# Nanobody variants against a RelE/ParE family toxin

The target was a type II toxin-antitoxin system RelE/ParE family toxin from Alphaproteobacteria: MTTPLKILNAVFYVTKTDKRPVREWLMDLSREDRRTIGEDIATLEFSWPVGKPRCSPIAGVTGLYEVRSNISSGRIARVLFVLIGSQMVLLHGFVKKTQKTPSKELDLAKSRMKEVKRHET

The starting binder was a nanobody (VHH): EVQLVESGGGLVQAGGSLRLSCAASGFTSNITVMGWYRQAPGKQRVVVASITNYGSIYYPDSVKGRFTISRDNAKNTVYLQMNSLKPEDTAVYYCAKLDGSYGSSTQHWGQGTQVTVSS

A model of the two together, with the target as the first chain:
Amino acid sequence: MTTPLKILNAVFYVTKTDKRPVREWLMDLSREDRRTIGEDIATLEFSWPVGKPRCSPIAGVTGLYEVRSNISSGRIARVLFVLIGSQMVLLHGFVKKTQKTPSKELDLAKSRMKEVKRHET
Amino acid sequence: EVQLVESGGGLVQAGGSLRLSCAASGFTSNITVMGWYRQAPGKQRVVVASITNYGSIYYPDSVKGRFTISRDNAKNTVYLQMNSLKPEDTAVYYCAKLDGSYGSSTQHWGQGTQVTVSS
Repeated sequence: MTTPLKILNAVFYVTKTDKRPVREWLMDLSREDRRTIGEDIATLEFSWPVGKPRCSPIAGVTGLYEVRSNISSGRIARVLFVLIGSQMVLLHGFVKKTQKTPSKELDLAKSRMKEVKRHET
Repeated sequence: EVQLVESGGGLVQAGGSLRLSCAASGFTSNITVMGWYRQAPGKQRVVVASITNYGSIYYPDSVKGRFTISRDNAKNTVYLQMNSLKPEDTAVYYCAKLDGSYGSSTQHWGQGTQVTVSS
């Protein structure tokens, strides 16, 4: 039996005080919504690259990506991540009905991305 | 032990259709994603369709509009309807089931079924 390739490995961004904001955010969602988001992330891990509508790069921010999940009550969950080698580092998660990522959410993800990349080199 | 059995492959003329089936059996703790992947000789295995437990579907552009994934939960079976087949669709097609999430995902694969599209 040929072992298929897991292309990416999802990991949580960790703060300097050992907190995992995306994990904490997920735990505030319903179990059903957590599972839906997890399934979409698992799809990326084994099928990368994955395009729209599931995943897209963030315009104007090199290296930043977004995975989108249709969760309960017609909402869209969005998780921003950066690729570091084969690691899919989950930076920030939020729920918005608008198509455009609010600048507040984007700025937070960019800050965390810079932190993660600083340790790569 | 999770087992996946593909069927429905074969030889077909270009422009033709095939329907692949994948029956899943065995114990599994979490079913996250099921999908179809293909591998042509000398190339990497790539996704051609996936479906999540809640029904979200993905196709790459190369097959979008020609391939349709569907699922029968009562039979633990996923299907791949392949229409307007082209010689470049020739490959071994694998069914896969991905369990778990958030970096803890495990994978199960079938043995594969050959699809050959002649011109």

The site ran along a helical stretch of the target from R35 to S47, which included acidic E39, D40 and E45 and aromatic F46. Around it lay helical L26, the strand residues N9 to F12 and L90, and loops carrying P4, L5, V50 and R54. Numbering is sequential along each chain and follows no antibody scheme.

All structures and outcomes were computed, and nothing was measured in a lab. Each round modified the template, meaning the best design so far, initially the starting nanobody.

## Round 1: L98->V + Y102->R

Both changes fell in CDR3. L98 rested on target F46, while Y102 lay against target F12, L26, G38 and I41 and hydrogen-bonded to the backbone of R34 and G38. The variant ranked far lower and could not be placed reliably on the target. A charge among those nonpolar residues was plausibly costly, but the shorter side chain at 98 may have contributed.

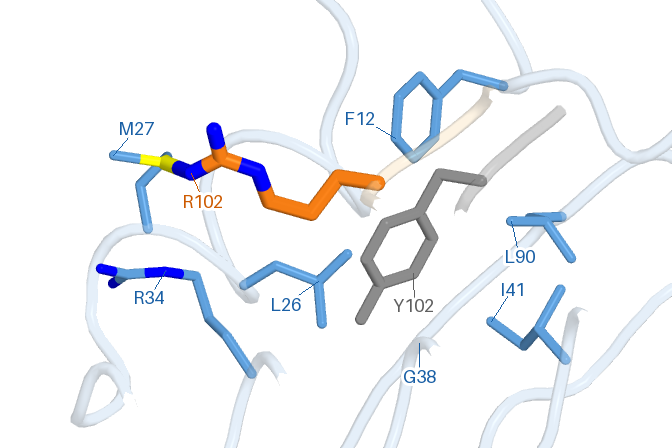
Y102->R near target F12, L26, G38 and I41, with the old side chain gray, the new one orange and target residues blue. Only one of the repeated predictions is pictured each time, with dashes for its possible hydrogen bonds; some don't hold up in repeat predictions, and the text doesn't count them.

## Round 2: Y102->N

The same tyrosine, seated among target F12, L26, G38 and I41, was replaced alone. Asparagine was predicted to destabilize the complex, so the template stayed. The binding geometry was uncertain, but a small polar amide was probably a poor substitute for a ring in this hydrophobic pocket.

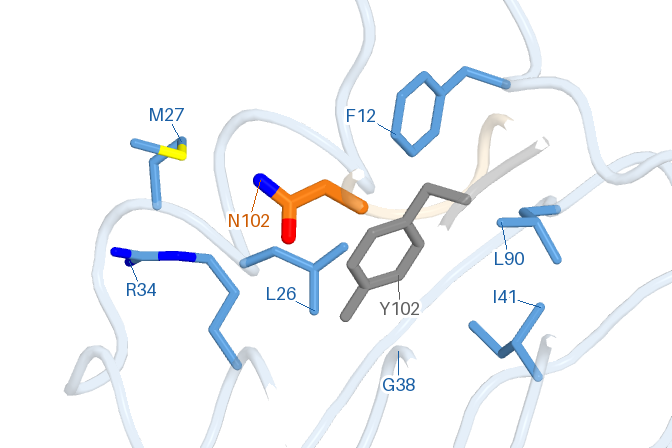
Y102->N with target F12, L26, G38 and I41.

## Round 3: Y54->S + Y102->F

In CDR2, Y54 only grazed target T36 and E39. In CDR3, Y102 occupied the pocket and bonded to the target backbone. The pair ranked higher and became the template.

S54 hydrogen-bonded to target T36 and E39, and F102 kept the ring's packing without its hydrogen bonds. Binder S56 gained a bond to target D40, while binder N53 lost its backbone bond to E39. Serine may have suited the polar surface and phenylalanine the nonpolar pocket, though neither change was tested alone.

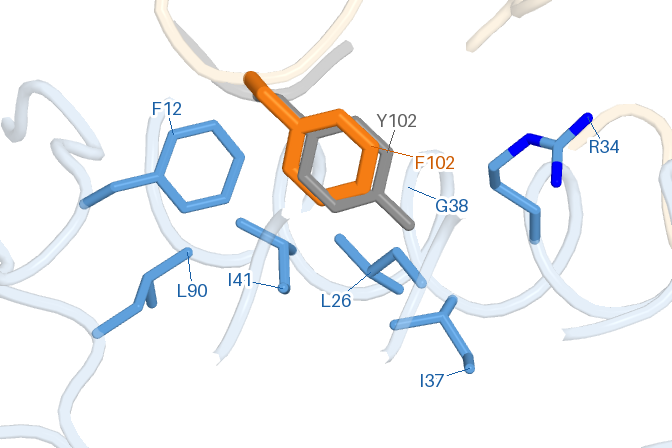
Y102->F with target F12, L26, I41 and L90.

## Round 4: S105->I

S105 in CDR3 made only glancing contact with target K6, E45 and F46. Isoleucine was predicted to be harmless but no better, and was not kept. It packed against target A42 and F46, and binder T32 and N53 gained backbone bonds to E39. However, binder L98, G103 and Q107 lost contacts, which may have cancelled those gains.

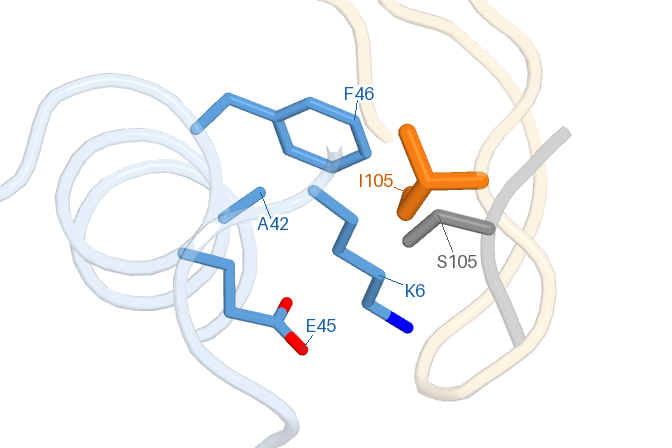
S105->I with target K6, A42, E45 and F46.

## Round 5: V33->N + N53->W

V33 in CDR1 leaned on target E39, and N53 in CDR2 brushed target R35 and E39. This variant was expected to be a weaker binder and was dropped.

N33 hydrogen-bonded to target T43, and W53 lay against target E32 and E39. Meanwhile binder T52 lost its packing on E39, and S54 lost its bond to T36 and its backbone bond to E39. Disturbing CDR2 perhaps cost more than the new contacts supplied, with either change possibly responsible.

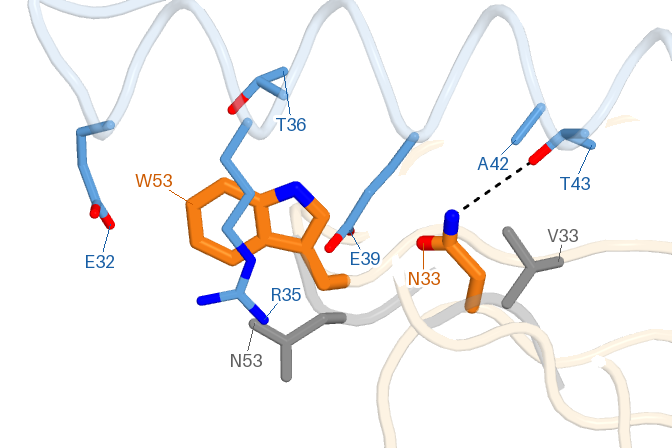
V33->N + N53->W with target E32, R35, E39 and T43.

## Round 6: T32->Y

T32 in CDR1 scarcely reached target E39. The tyrosine variant ranked level with the template, which was retained. Y32 bonded to E39 through its backbone, and binder I31 gained packing on target R35. A backbone bond needs no particular side chain, so the ring itself probably added little.

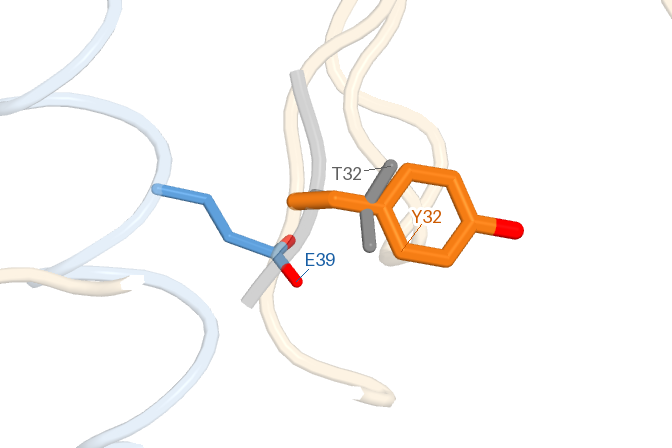
T32->Y with target E39.

## Round 7: Q107->L

Q107 in CDR3 touched target L5 and F46 and hydrogen-bonded to the L5 backbone. Leucine was predicted to stabilize the complex greatly, and this variant became the template.

L107 packed against target K6 and F46. Binder V33 and V47 also closed onto F46, and framework Y37 bonded to its backbone, although binder S54, S56 and G103 gave up hydrogen bonds. Enclosing the F46 ring in nonpolar side chains apparently outweighed those polar losses.

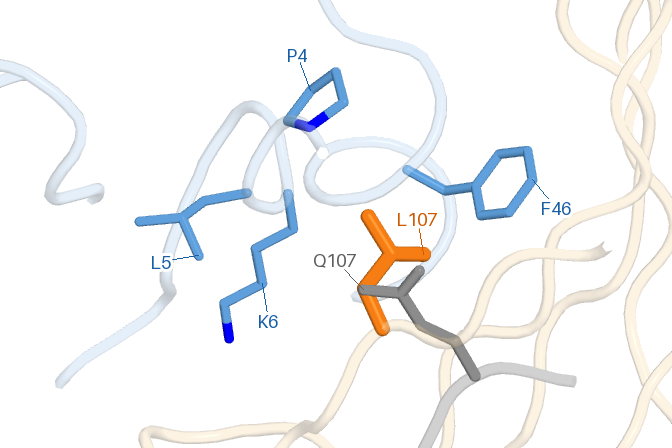
Q107->L with target P4, L5, K6 and F46.

## Round 8: K97->A

K97, at the base of CDR3, had only marginal contact with target F46. Trimming it to alanine was predicted to be neutral, and the lysine stayed. A97 was similarly peripheral. Binder S56 gained a bond to target R54 and F102 reached target A10, while binder I31 and L98 lost packing on G38 and F46, respectively. The lysine seemed to contribute little to the interface.

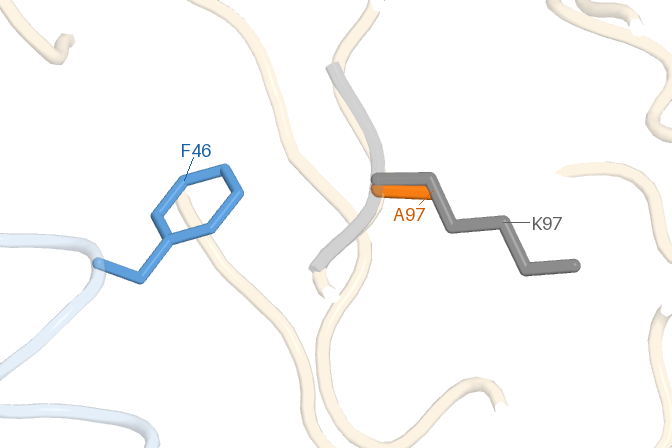
K97->A with target F46.

## Round 9: T52->K

T52 in CDR2 both packed against target E39 and hydrogen-bonded to it. With lysine there, the design ranked far lower and was discarded.

K52 formed a salt bridge with target D40 but came close to the positive charge of target R54. The nanobody shifted, taking its V33 and V47 off target F46 and breaking the bond from its S50 to target S47. Extra length and charge repulsion likely cost more than the salt bridge and new packing on target E39 and P4 returned.

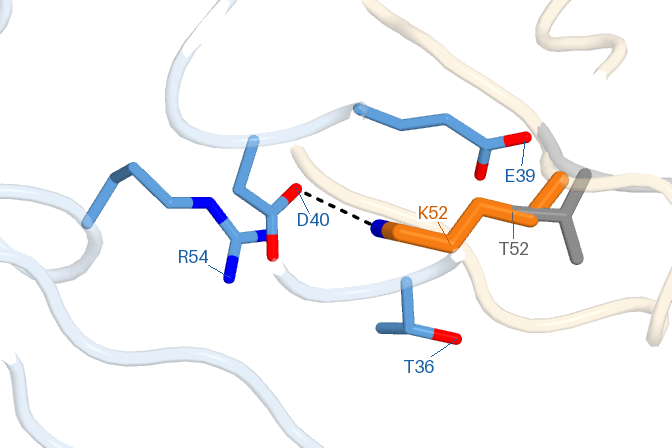
T52->K with target T36, E39, D40 and R54, the old binder laid onto the new pose.

## Round 10: S54->H

S54 in CDR2 held target E39 through both side-chain and backbone hydrogen bonds. Histidine was predicted to be harmful, so serine remained. H54 packed against E39 and still hydrogen-bonded to it, but the backbone bond was gone. The rigid ring may have kept the loop from seating as well.

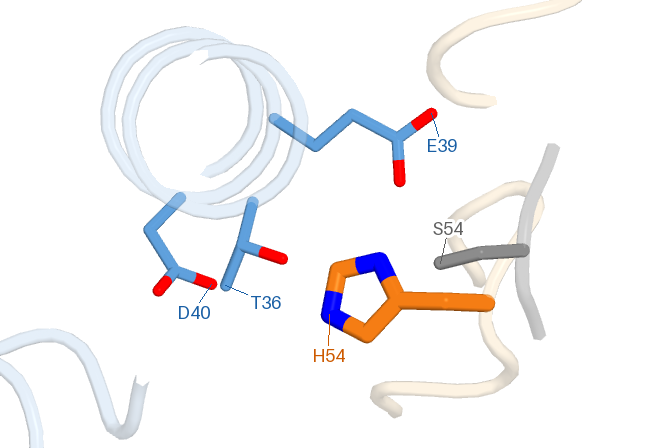
S54->H with target T36, E39 and D40.

## Round 11: G100->F

Lacking a side chain, G100 in CDR3 only skimmed target A42 and E45. The phenylalanine variant was expected to be a stronger binder and took over as the template.

F100 covered target G38, I41, A42 and E45. Binder G103 gained a backbone bond to target N9, while binder Y58 lost its bond to the P49 backbone and L98 left E45. The ring probably filled vacant space over the small helix residues G38 and A42.

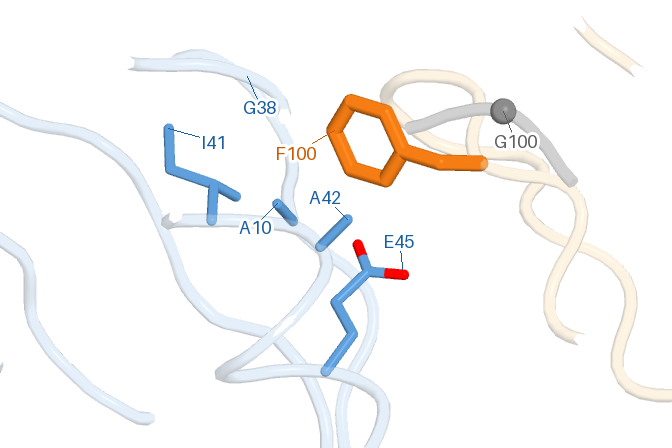
G100->F with target G38, I41, A42 and E45.

## Round 12: S54->R

Binder S54, still hydrogen-bonded to target E39, was changed to arginine. The design ranked about the same and was not carried forward.

The arginine formed salt bridges with target E32 and E39 and a hydrogen bond to T36, but also lay against the like-charged target R35. Its backbone bond to E39 disappeared, as did the bond from binder T52. Unlike histidine, this long, flexible side chain may have gained enough to offset its costs.

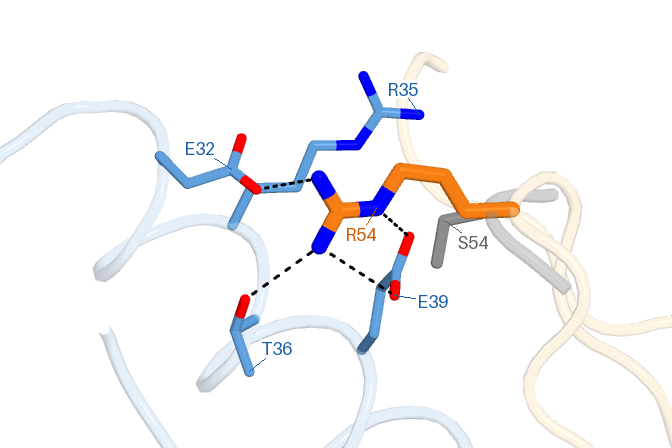
S54->R with target E32, R35, T36 and E39.

## Round 13: F102->G

F102 in CDR3 sat among target A10, F12, L26, I41 and L90. Removing its side chain was predicted to destabilize the complex severely, and the template stood.

G102 had no consistent contact with the target, and binder F100 lost its packing on G38, I41 and A42. Binder Y58 and L98 regained earlier contacts, evidently too little to compensate. The ring at 102 appeared both to fill the pocket and to hold the neighboring loop residues against the helix.

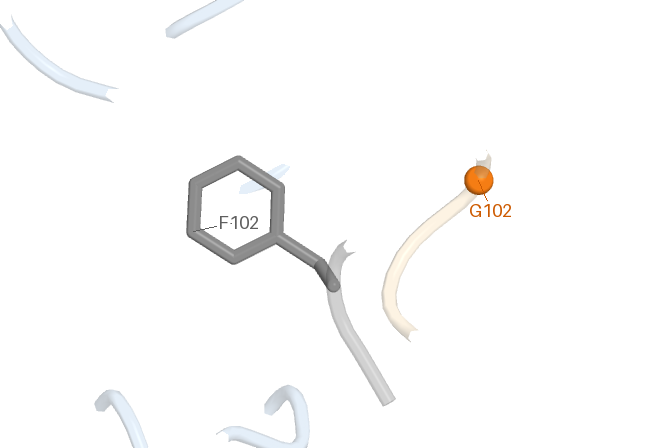
F102->G, with the old binder laid onto the new pose and no target residues drawn.

## Round 14: N30->G + N53->S

N30 in CDR1 and N53 in CDR2 both hydrogen-bonded to target R35, the former through its backbone. Together the changes were predicted to be harmless, without any gain, and were not adopted. G30 kept only faint contact with R35, whereas S53 bonded to both R35 and E39. These polar contacts seemed exchangeable, although opposing effects could not be excluded.

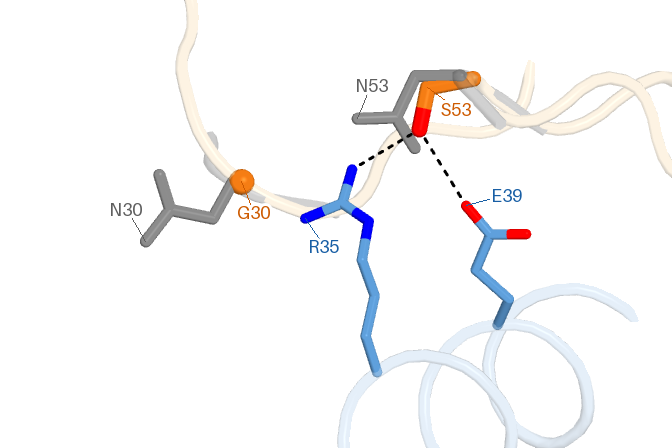
N30->G + N53->S with target R35 and E39.

## Round 15: S50->T + S105->T

S50 in CDR2 sat against target F46 and hydrogen-bonded to target S47, while S105 in CDR3 bonded to target E45. The double variant ranked far lower and was set aside.

No dependable arrangement of the complex emerged, so contacts could not explain the drop. Position 105 had tolerated isoleucine on an earlier template, which suggested crowding by the extra methyl group at 50, but that change was never isolated.

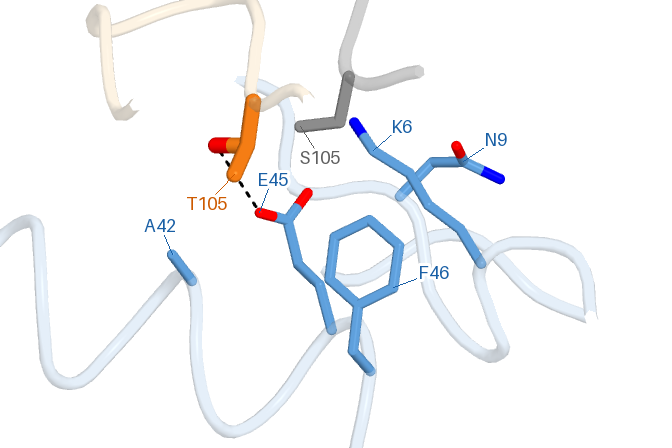
S105->T with target K6, N9, E45 and F46.

## Round 16: F100->P

F100 in CDR3 spanned target G38, I41, A42 and E45. Proline was expected to give a weaker binder, and phenylalanine was kept. P100 reached only A42, and binder F102 lost contact with target L26, although Y58 and L98 recovered their earlier contacts. Like glycine, proline was probably too small to cover this face of the helix, and it may also have constrained the loop.

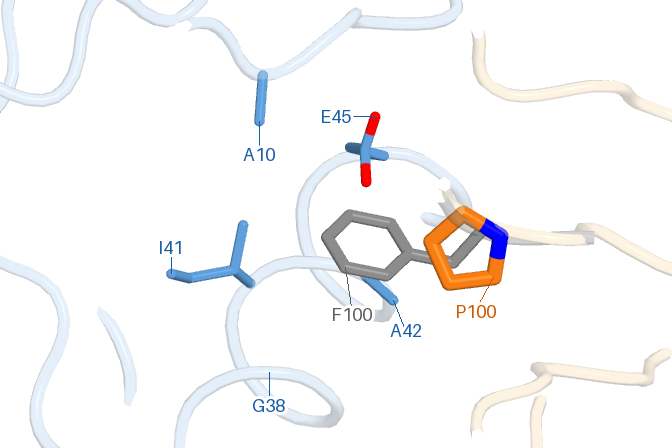
F100->P with target G38, I41, A42 and E45.

## Round 17: T52->Y

T52 in CDR2, packed against and hydrogen-bonded to target E39, was changed to tyrosine. This was predicted to be very harmful, leaving the template unchanged. The variant had no trustworthy placement on the target. Together with the lysine result, this suggested that position 52 had little room for a large side chain.

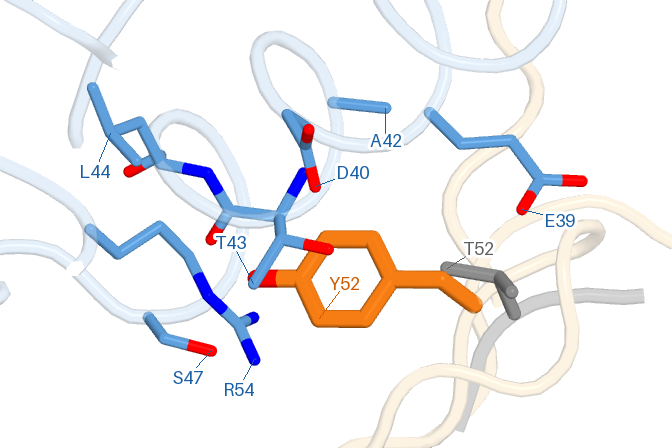
T52->Y with target E39, D40, T43 and R54, the variant laid onto the earlier design's pose.

## The design carrying Y54->S + G100->F + Y102->F + Q107->L

The template from round 11 was the best design overall. It ranked far higher than the start, and its interface was predicted with confidence.

Its sequence was: EVQLVESGGGLVQAGGSLRLSCAASGFTSNITVMGWYRQAPGKQRVVVASITNSGSIYYPDSVKGRFTISRDNAKNTVYLQMNSLKPEDTAVYYCAKLDFSFGSSTLHWGQGTQVTVSS

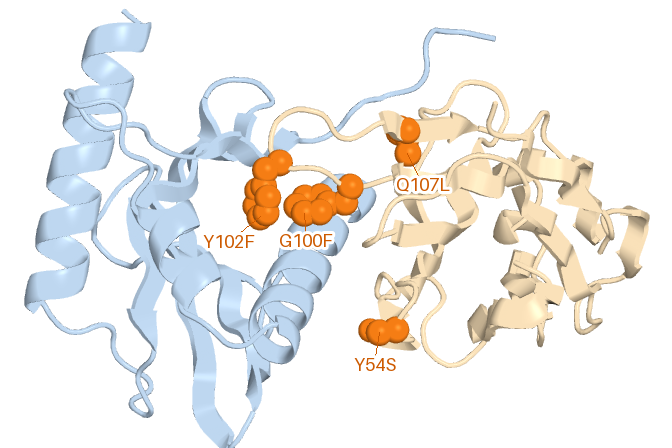
The whole final complex, with the target pale blue, the binder pale orange and the side chains that differ from the start as orange spheres.

## What this target wants from a binder

The predictions favored nonpolar packing by CDR3. Position 102 did best with an aromatic ring in the target pocket formed by A10, F12, L26, I41 and L90. Phenylalanine at 100 covered the helix around target G38 and A42. Leucine at 107 helped surround target F46, together with binder V33, Y37, V47 and L98.

In CDR2, the predictions favored small hydroxyl-bearing residues, with T52 and S54 bonded to target E39 and, less certainly, S50 bonded to target S47. Arginine was tolerated at binder position 54, whereas histidine ranked lower. Tyrosine at 32, alanine at 97, isoleucine at 105 and the N30->G + N53->S pair made little difference.

On these predictions, the changes to avoid were small or polar replacements at 102, proline at 100 and large side chains at 52, along with the pairs L98->V + Y102->R, V33->N + N53->W and S50->T + S105->T. New salt bridges brought no predicted gain where they came with a nearby like charge and displaced existing contacts.